Biochemist: What is the target, and where does the binder sit?

Structural biologist: It is a DUF5615 domain-containing protein from a Chloroflexota bacterium. The binder, a helical miniprotein of 65 residues, is modelled against a patch of helices and loops.

Biochemist: The target sequence is MSQPKIRFYLDENMDPKISEQLRRRGLDALSARDVGLLNVADGVQLRFAAAHGRVLCSKDSDFADPANWVVKHDGIAYFPDRSVSIGYAINALLELYRKETAENLKNSLRYL

The starting binder is SLAERVASAFSPEDYAPLSPERQEGYREAVRELAEQARRQGESPESVERLEAIRRSFEEEARRQQ

Backbone model:
């Protein structure tokens, strides 16, 4: 039995090519654009990620404020620079995957 | 359609193996989507379809108890 690995969920404001490239590297990643969950409230995105045991990856500063955490969740990977390149985002998430466990990210925030 | 996107994003197959706590989160997310649709003036038929999805997940949760 392997230990649970980080699984990712990218908010609709993240380029879906990021999730594609993570999947090509063998990681379990989905994006809101892949599943068609667009133009929904931030609370829905967080609830979806948490229900599926996924770290929410987002550029939306609302997720960086714990007052907005409507549920317990499996982690938030927040990108404070809205202009981050696809390559930067891929590398940041790969580093997170390598350095953190899924357990360590529960109900936690990481600035990337 | 919104109902099709919700059914795809919140599928019964993904729901069934979840812990009771995660299943509740799933149902809450669908409930919030129905509320959003209502606030945004979606047709009564569209809102009914979302509510039917929510109810199907509540029924599934009951079967798994």
């Amino acid at each position: 039995m392997s230990q649970p690995k980080i699984r990712f969920y990218l908010d609709e404001n993240m380029d879906p090519k990021i999730s594609e490239q993570l999947r090509r590297r063998g990681l379990d990643a989905l994006s809101a654009r892949d599943v068609g969950l667009l133009n929904v409230a931030d609370g829905v995105q967080l609830r979806f990620a948490a229900a599926h045991g996924r770290v929410l990856c987002s550029k939306d500063s609302d997720f960086a404020d714990p007052a907005n955490w409507v549920v317990k969740h499996d982690g938030i990977a927040y990108f404070p620079d809205r202009s981050v390149s696809i390559g930067y985002a891929i590398n940041a998430l790969l580093e997170l995957y390598r350095k953190e466990t899924a357990e360590n990210l529960k109900n936690s925030l990481r600035y990337l | 359609s919104l109902a099709e996107r919700v059914a795809s994003a919140f599928s019964p197959e993904d729901y069934a193996p979840l812990s009771p706590e995660r299943q509740e989160g799933y149902r809450e997310a669908v409930r919030e989507l129905a509320e959003q649709a209502r606030r945004q003036g979606e047709s009564p038929e569209s809102v009914e379809r979302l509510e039917a999805i929510r109810r199907s997940f509540e029924e599934e949760a009951r079967r798994q108890q």

What lines the site?

Structural biologist: The target presents nonpolar V35, L37, V40, V44, F48 and A51, exposed backbone groups, and H52, R47, D74 and K106. Every structure and verdict on binding here comes from computation rather than experiment.

Biochemist: Each trial mutates the current lead, initially the starting binder. What does E to R at position 32 do?

Structural biologist: The modelled interface deteriorates. Binder E32 rests against target V44 and forms a salt bridge with target R47. The variant has no reliable placement, but an arginine would plausibly repel R47. The mutation is dropped.

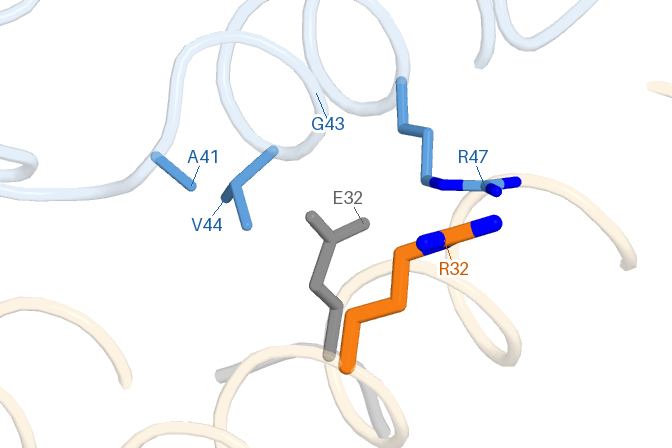
E to R at position 32, overlaid on the earlier pose, with the old side chain gray, the new one orange, and target residues including V44 and R47 blue. In every panel, a dashed line is a polar contact in that particular model; the text counts only contacts that most of the models share.

Biochemist: And R to Q at position 22 with Q to E at position 36?

Structural biologist: The modelled interface deteriorates, so neither stays. Binder R22 pairs with target D74 and hydrogen-bonds to the target backbone at A50, while binder Q36 bonds to it at N39 and A41. The new arrangement is uncertain, but glutamine lacks arginine's charge, and glutamate lacks glutamine's hydrogen-bond donor.

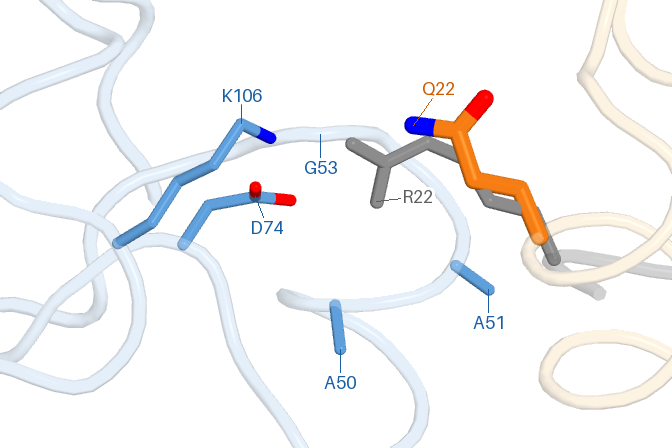
R to Q at position 22, with target A50, A51, D74 and K106.

Biochemist: What about E to L at position 51?

Structural biologist: It improves the modelled interface and joins the current lead. Neither residue at this helix 4 position touches the target consistently, so contacts don't explain the gain.

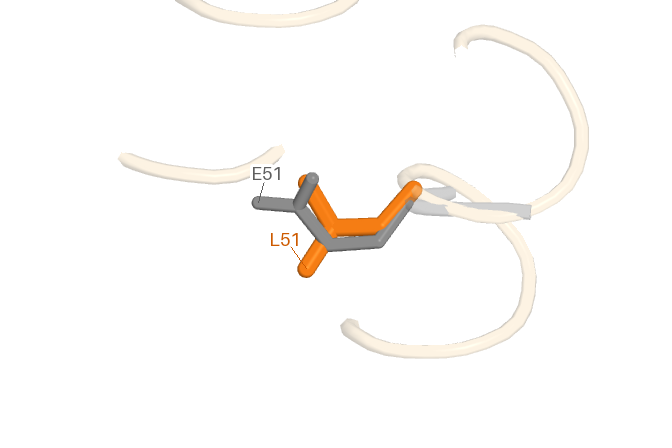
E to L at position 51, with no target residue close enough to draw.

Biochemist: Next, A to S at position 9 with V to I at position 47?

Structural biologist: The modelled interface deteriorates sharply, and both are discarded. Binder A9, in helix 1, nestles against target V35 and L37, whereas binder V47 makes no lasting contact. A hydroxyl may suit that nonpolar patch poorly, though the variant cannot be placed reliably.

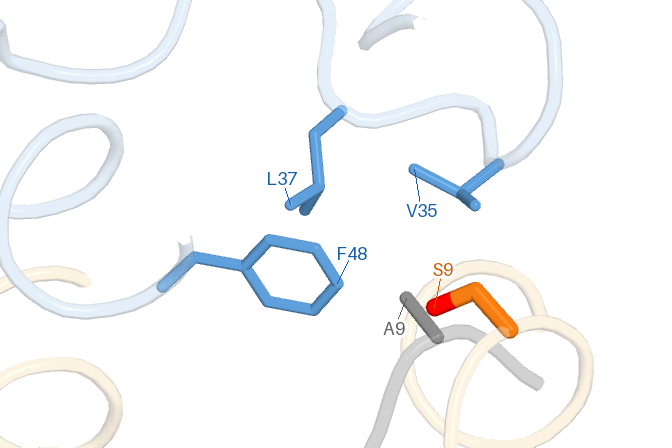
A to S at position 9, overlaid on the earlier pose beside target V35, L37 and F48.

Biochemist: Suppose L to F at position 18 accompanies V to I at position 47.

Structural biologist: That pair brings a large deterioration and is dropped. Binder L18, in a loop, only grazes target A51. A ring might not fit there, but without a dependable pose the cause is unclear.

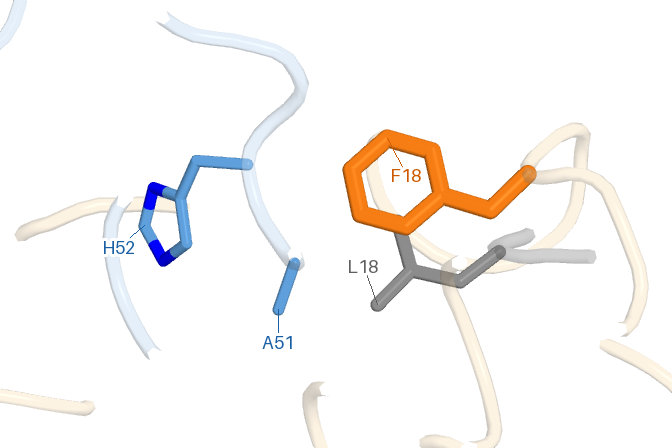
L to F at position 18, with target A51 and H52.

Biochemist: How does E to L at position 32 fare?

Structural biologist: The modelled interface deteriorates, so glutamate stays. Leucine still lies against target V44 but loses the packing and salt bridge with target R47, apparently without enough in return.

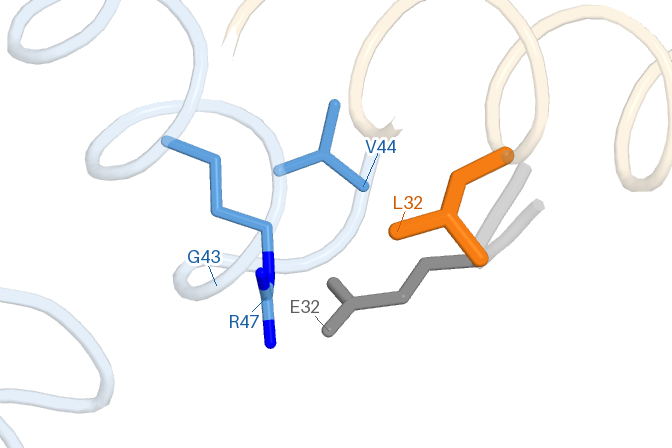
E to L at position 32, with target G43, V44 and R47.

Biochemist: And L to N at position 2 with V to L at position 6?

Structural biologist: The modelled interface improves, and both carry forward. In helix 1, binder L6 reaches target L37, where valine had no steady contact. Position 2 engages nothing consistently either way. The longer nonpolar side chain is the likelier contributor, though it isn't tested alone.

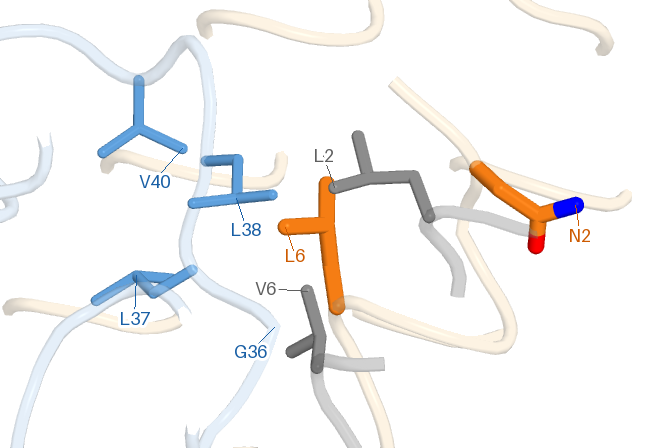
V to L at position 6 and L to N at position 2, with target G36, L37, L38 and V40.

Biochemist: What if A to S at position 9 is paired with L to F at position 18?

Structural biologist: The modelled interface deteriorates greatly, and the current lead stands. No trustworthy pose emerges. Binder A9's fit against target V35 and L37 may suffer, but both mutations appeared in earlier setbacks, so either could be responsible.

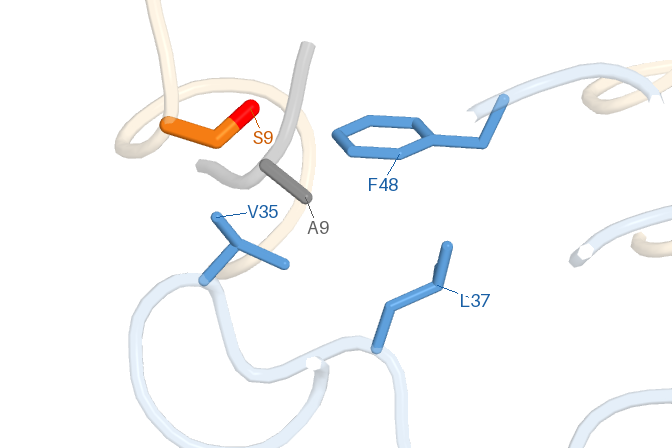
A to S at position 9, laid onto the earlier pose near target V35, L37 and F48.

Biochemist: Then S to K at position 8 with F to Y at position 10?

Structural biologist: A steep deterioration rules out the pair. Binder S8 merely brushes target V35, but loop residue F10 packs against target L37 and F48. Tyrosine's hydroxyl could be costly to bury there, although the variant's placement is unresolved.

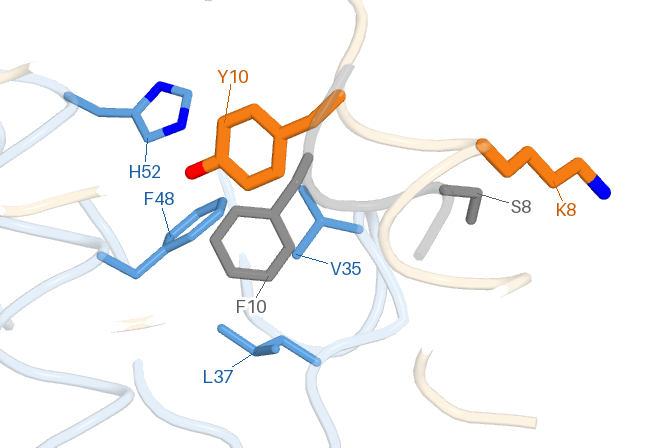
F to Y at position 10 and S to K at position 8, overlaid on the earlier pose with target V35, L37, F48 and H52.

Biochemist: What comes of A to L at position 9 with Q to A at position 36?

Structural biologist: The modelled interface deteriorates severely, and neither is kept. With no settled pose, I can only infer that leucine crowds target V35 and L37, or that losing glutamine's hydrogen bonds to the target backbone loosens helix 3.

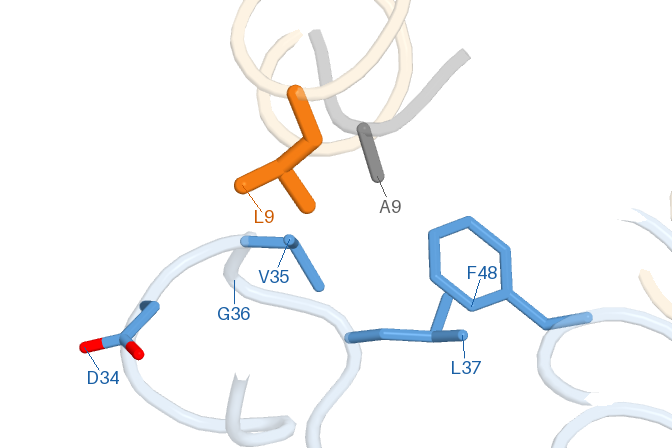
A to L at position 9, overlaid on the earlier pose near target V35, L37 and F48.

Biochemist: And E to A at position 32 with I to L at position 53?

Structural biologist: The modelled interface improves greatly, and this becomes the current lead. Binder A32 gives up the salt bridge to target R47 and just skims target V44, while binder position 53 has no stable contact before or after. The bridge is evidently dispensable here. Alanine favors helices, which may help, but contacts don't explain the gain and neither mutation can take sole credit.

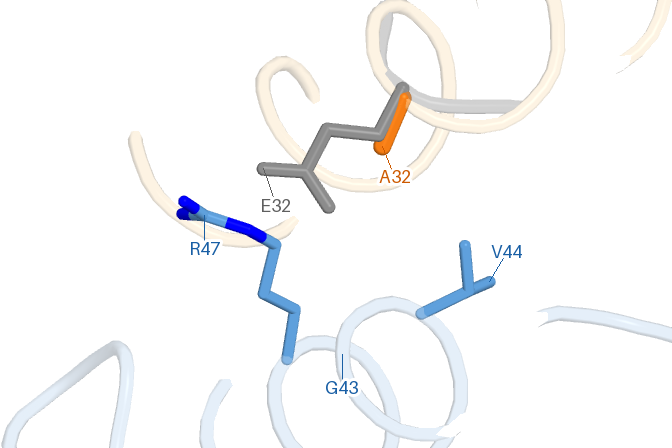
E to A at position 32, with target G43, V44 and R47.

Biochemist: What about P to L at position 12 with R to M at position 31?

Structural biologist: Together they improve the modelled interface and are retained. Binder R31 sits near the similarly charged target R47. With methionine that likely repulsion disappears, and binder E28 regains a salt bridge to R47 seen in the starting design. Neither new residue steadily touches the target, and replacing proline in helix 2 may also contribute.

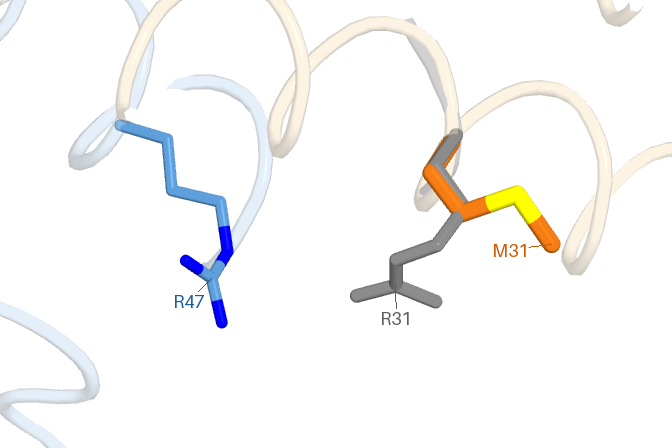
R to M at position 31, with target R47.

Biochemist: And R to Q at position 49?

Structural biologist: The modelled interface is essentially unchanged, so arginine stays. Neither side chain at this helix 4 position has a regular partner on the target.

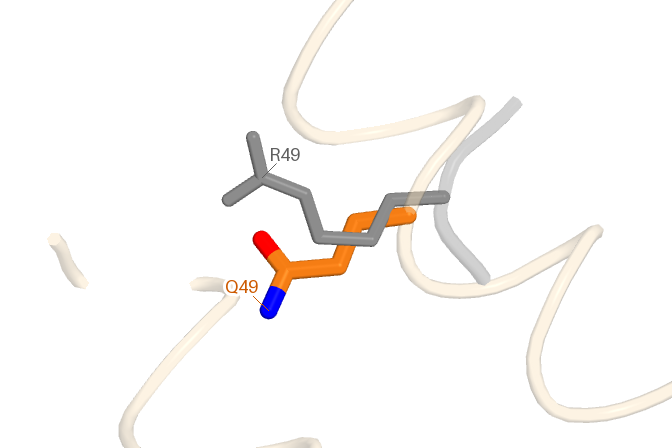
R to Q at position 49, with no target residue near enough to draw.

Biochemist: How about E to M at position 28 with L to F at position 33?

Structural biologist: The modelled interface deteriorates markedly, and both are rejected. Methionine cannot offset the charge of target R47, and phenylalanine may be too bulky where binder L33 meets target V40 and V44. The new contacts are too uncertain to tell.

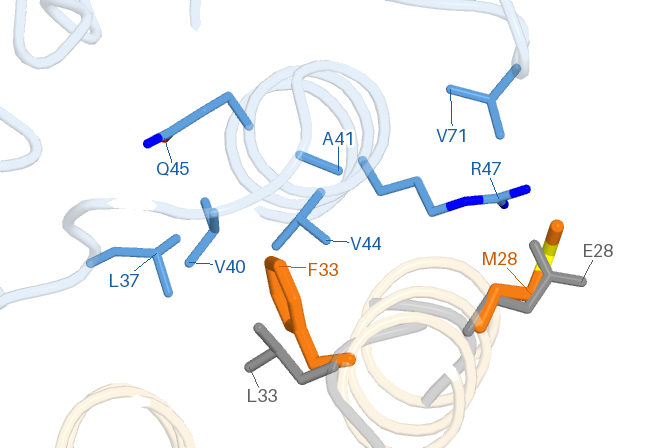
L to F at position 33 and E to M at position 28, overlaid on the earlier pose with target V40, V44 and R47.

Biochemist: Next, A to S at position 9 with E to V at position 28?

Structural biologist: There is a large deterioration, leaving the current lead in place. The pose is unreliable, but serine adds polarity by target V35 and L37, while valine removes the acid beside target R47 and suits helices less well.

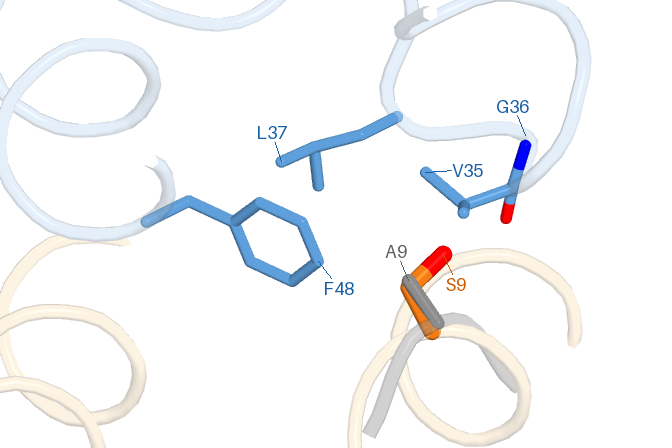
A to S at position 9, overlaid on the earlier pose with target V35, G36, L37 and F48.

Biochemist: And D to T at position 14 with E to S at position 28?

Structural biologist: The modelled interface deteriorates heavily, so neither carries forward. Binder D14, in helix 2, leans on target H52, which threonine hardly reaches. Binder S28 replaces packing and a salt bridge at target R47 with a hydrogen bond. Either reduced contact could matter.

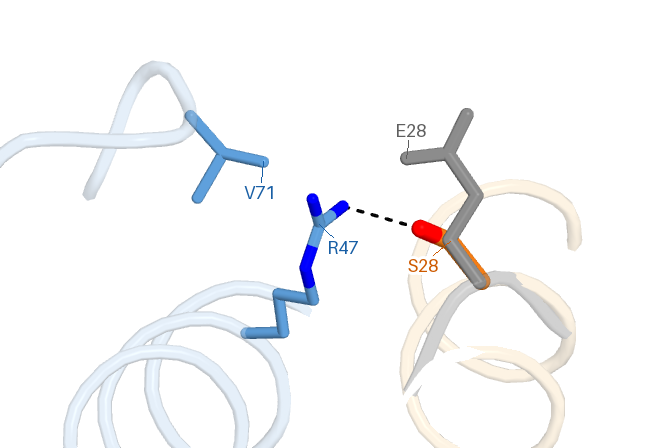
E to S at position 28, with target R47 and V71.

Biochemist: What does the trial of E to V at position 28 with L to Q at position 33 show?

Structural biologist: The modelled interface deteriorates substantially, and the pair is dropped. No clear pose results. Besides removing the partner of target R47, it would put a polar amide against nonpolar target V40 and V44.

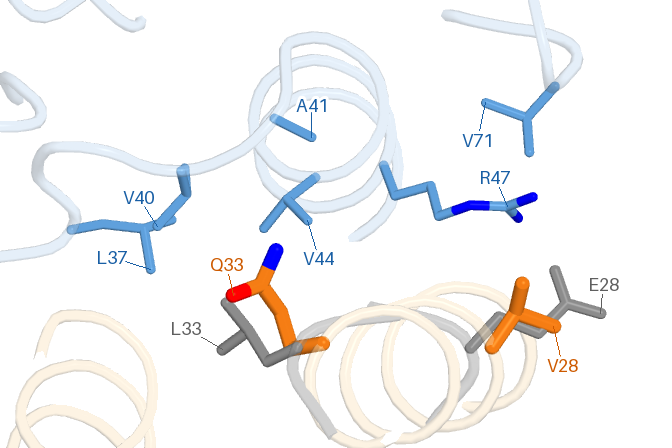
L to Q at position 33 and E to V at position 28, overlaid on the earlier pose with target V40, V44 and R47.

Biochemist: Then R to M at position 5 with Q to E at position 36?

Structural biologist: A major deterioration follows, and neither stays. Binder R5 hydrogen-bonds to the target backbone at G36, as binder Q36 does at N39 and A41. Neither replacement side chain normally donates hydrogen bonds, which may explain why the variant has no convincing placement.

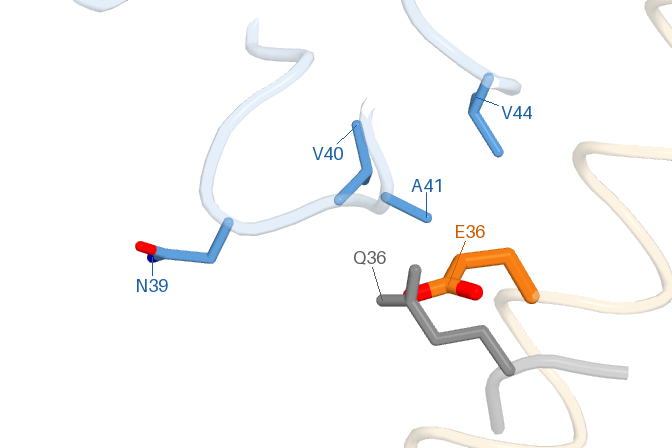
Q to E at position 36, with target N39, V40, A41 and V44.

Biochemist: And E to D at position 28?

Structural biologist: The modelled interface holds about level, and glutamate is kept. Aspartate still lies against target R47 without the salt bridge, suggesting that packing and a nearby negative charge suffice.

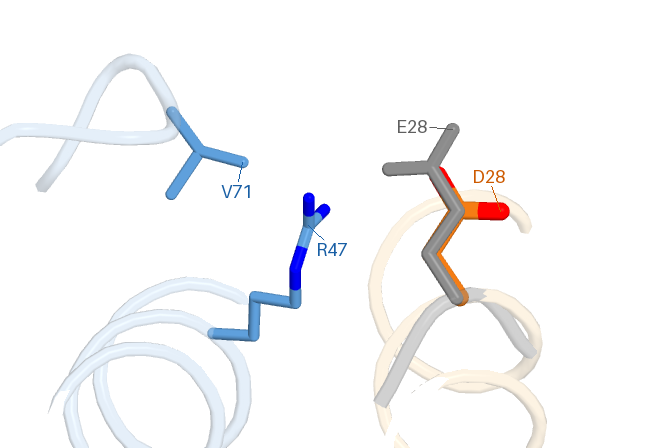
E to D at position 28, with target R47 and V71.

Biochemist: Which design is best overall?

Structural biologist: The current lead, carrying N2, L6, L12, M31, A32, L51 and L53. Its modelled interface is confidently predicted and greatly improved over the start. Its sequence is SNAERLASAFSLEDYAPLSPERQEGYREAVMALAEQARRQGESPESVERLLALRRSFEEEARRQQ

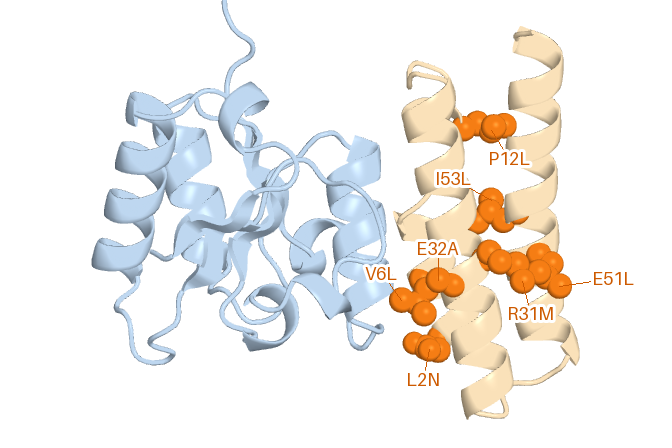
The final complex, with the target pale blue, the binder pale orange, and side chains that differ from the start as orange spheres.

Biochemist: So what does this target want from a binder?

Structural biologist: The predictions favor a closely fitted nonpolar face: binder L6, a small A9, aromatic F10 and L33 against target V35, L37, V40, V44 and F48. Around it, they favor hydrogen-bond donors to the target backbone at binder R5, R22 and Q36, with R22 also pairing with target D74. Binder D14 and Y26 cover target H52, and binder A29 meets target R47, though Y26 and A29 are never varied.

Near target R47, the favored binder combination is an acid at 28, a neutral residue at 31 and alanine at 32. The predictions argue against positive charge there, against losing the donors, and against extra polarity at 9, 10 or 33 or extra bulk at 9 or 33. Most of these preferences come from paired mutations, so each position's share remains an inference.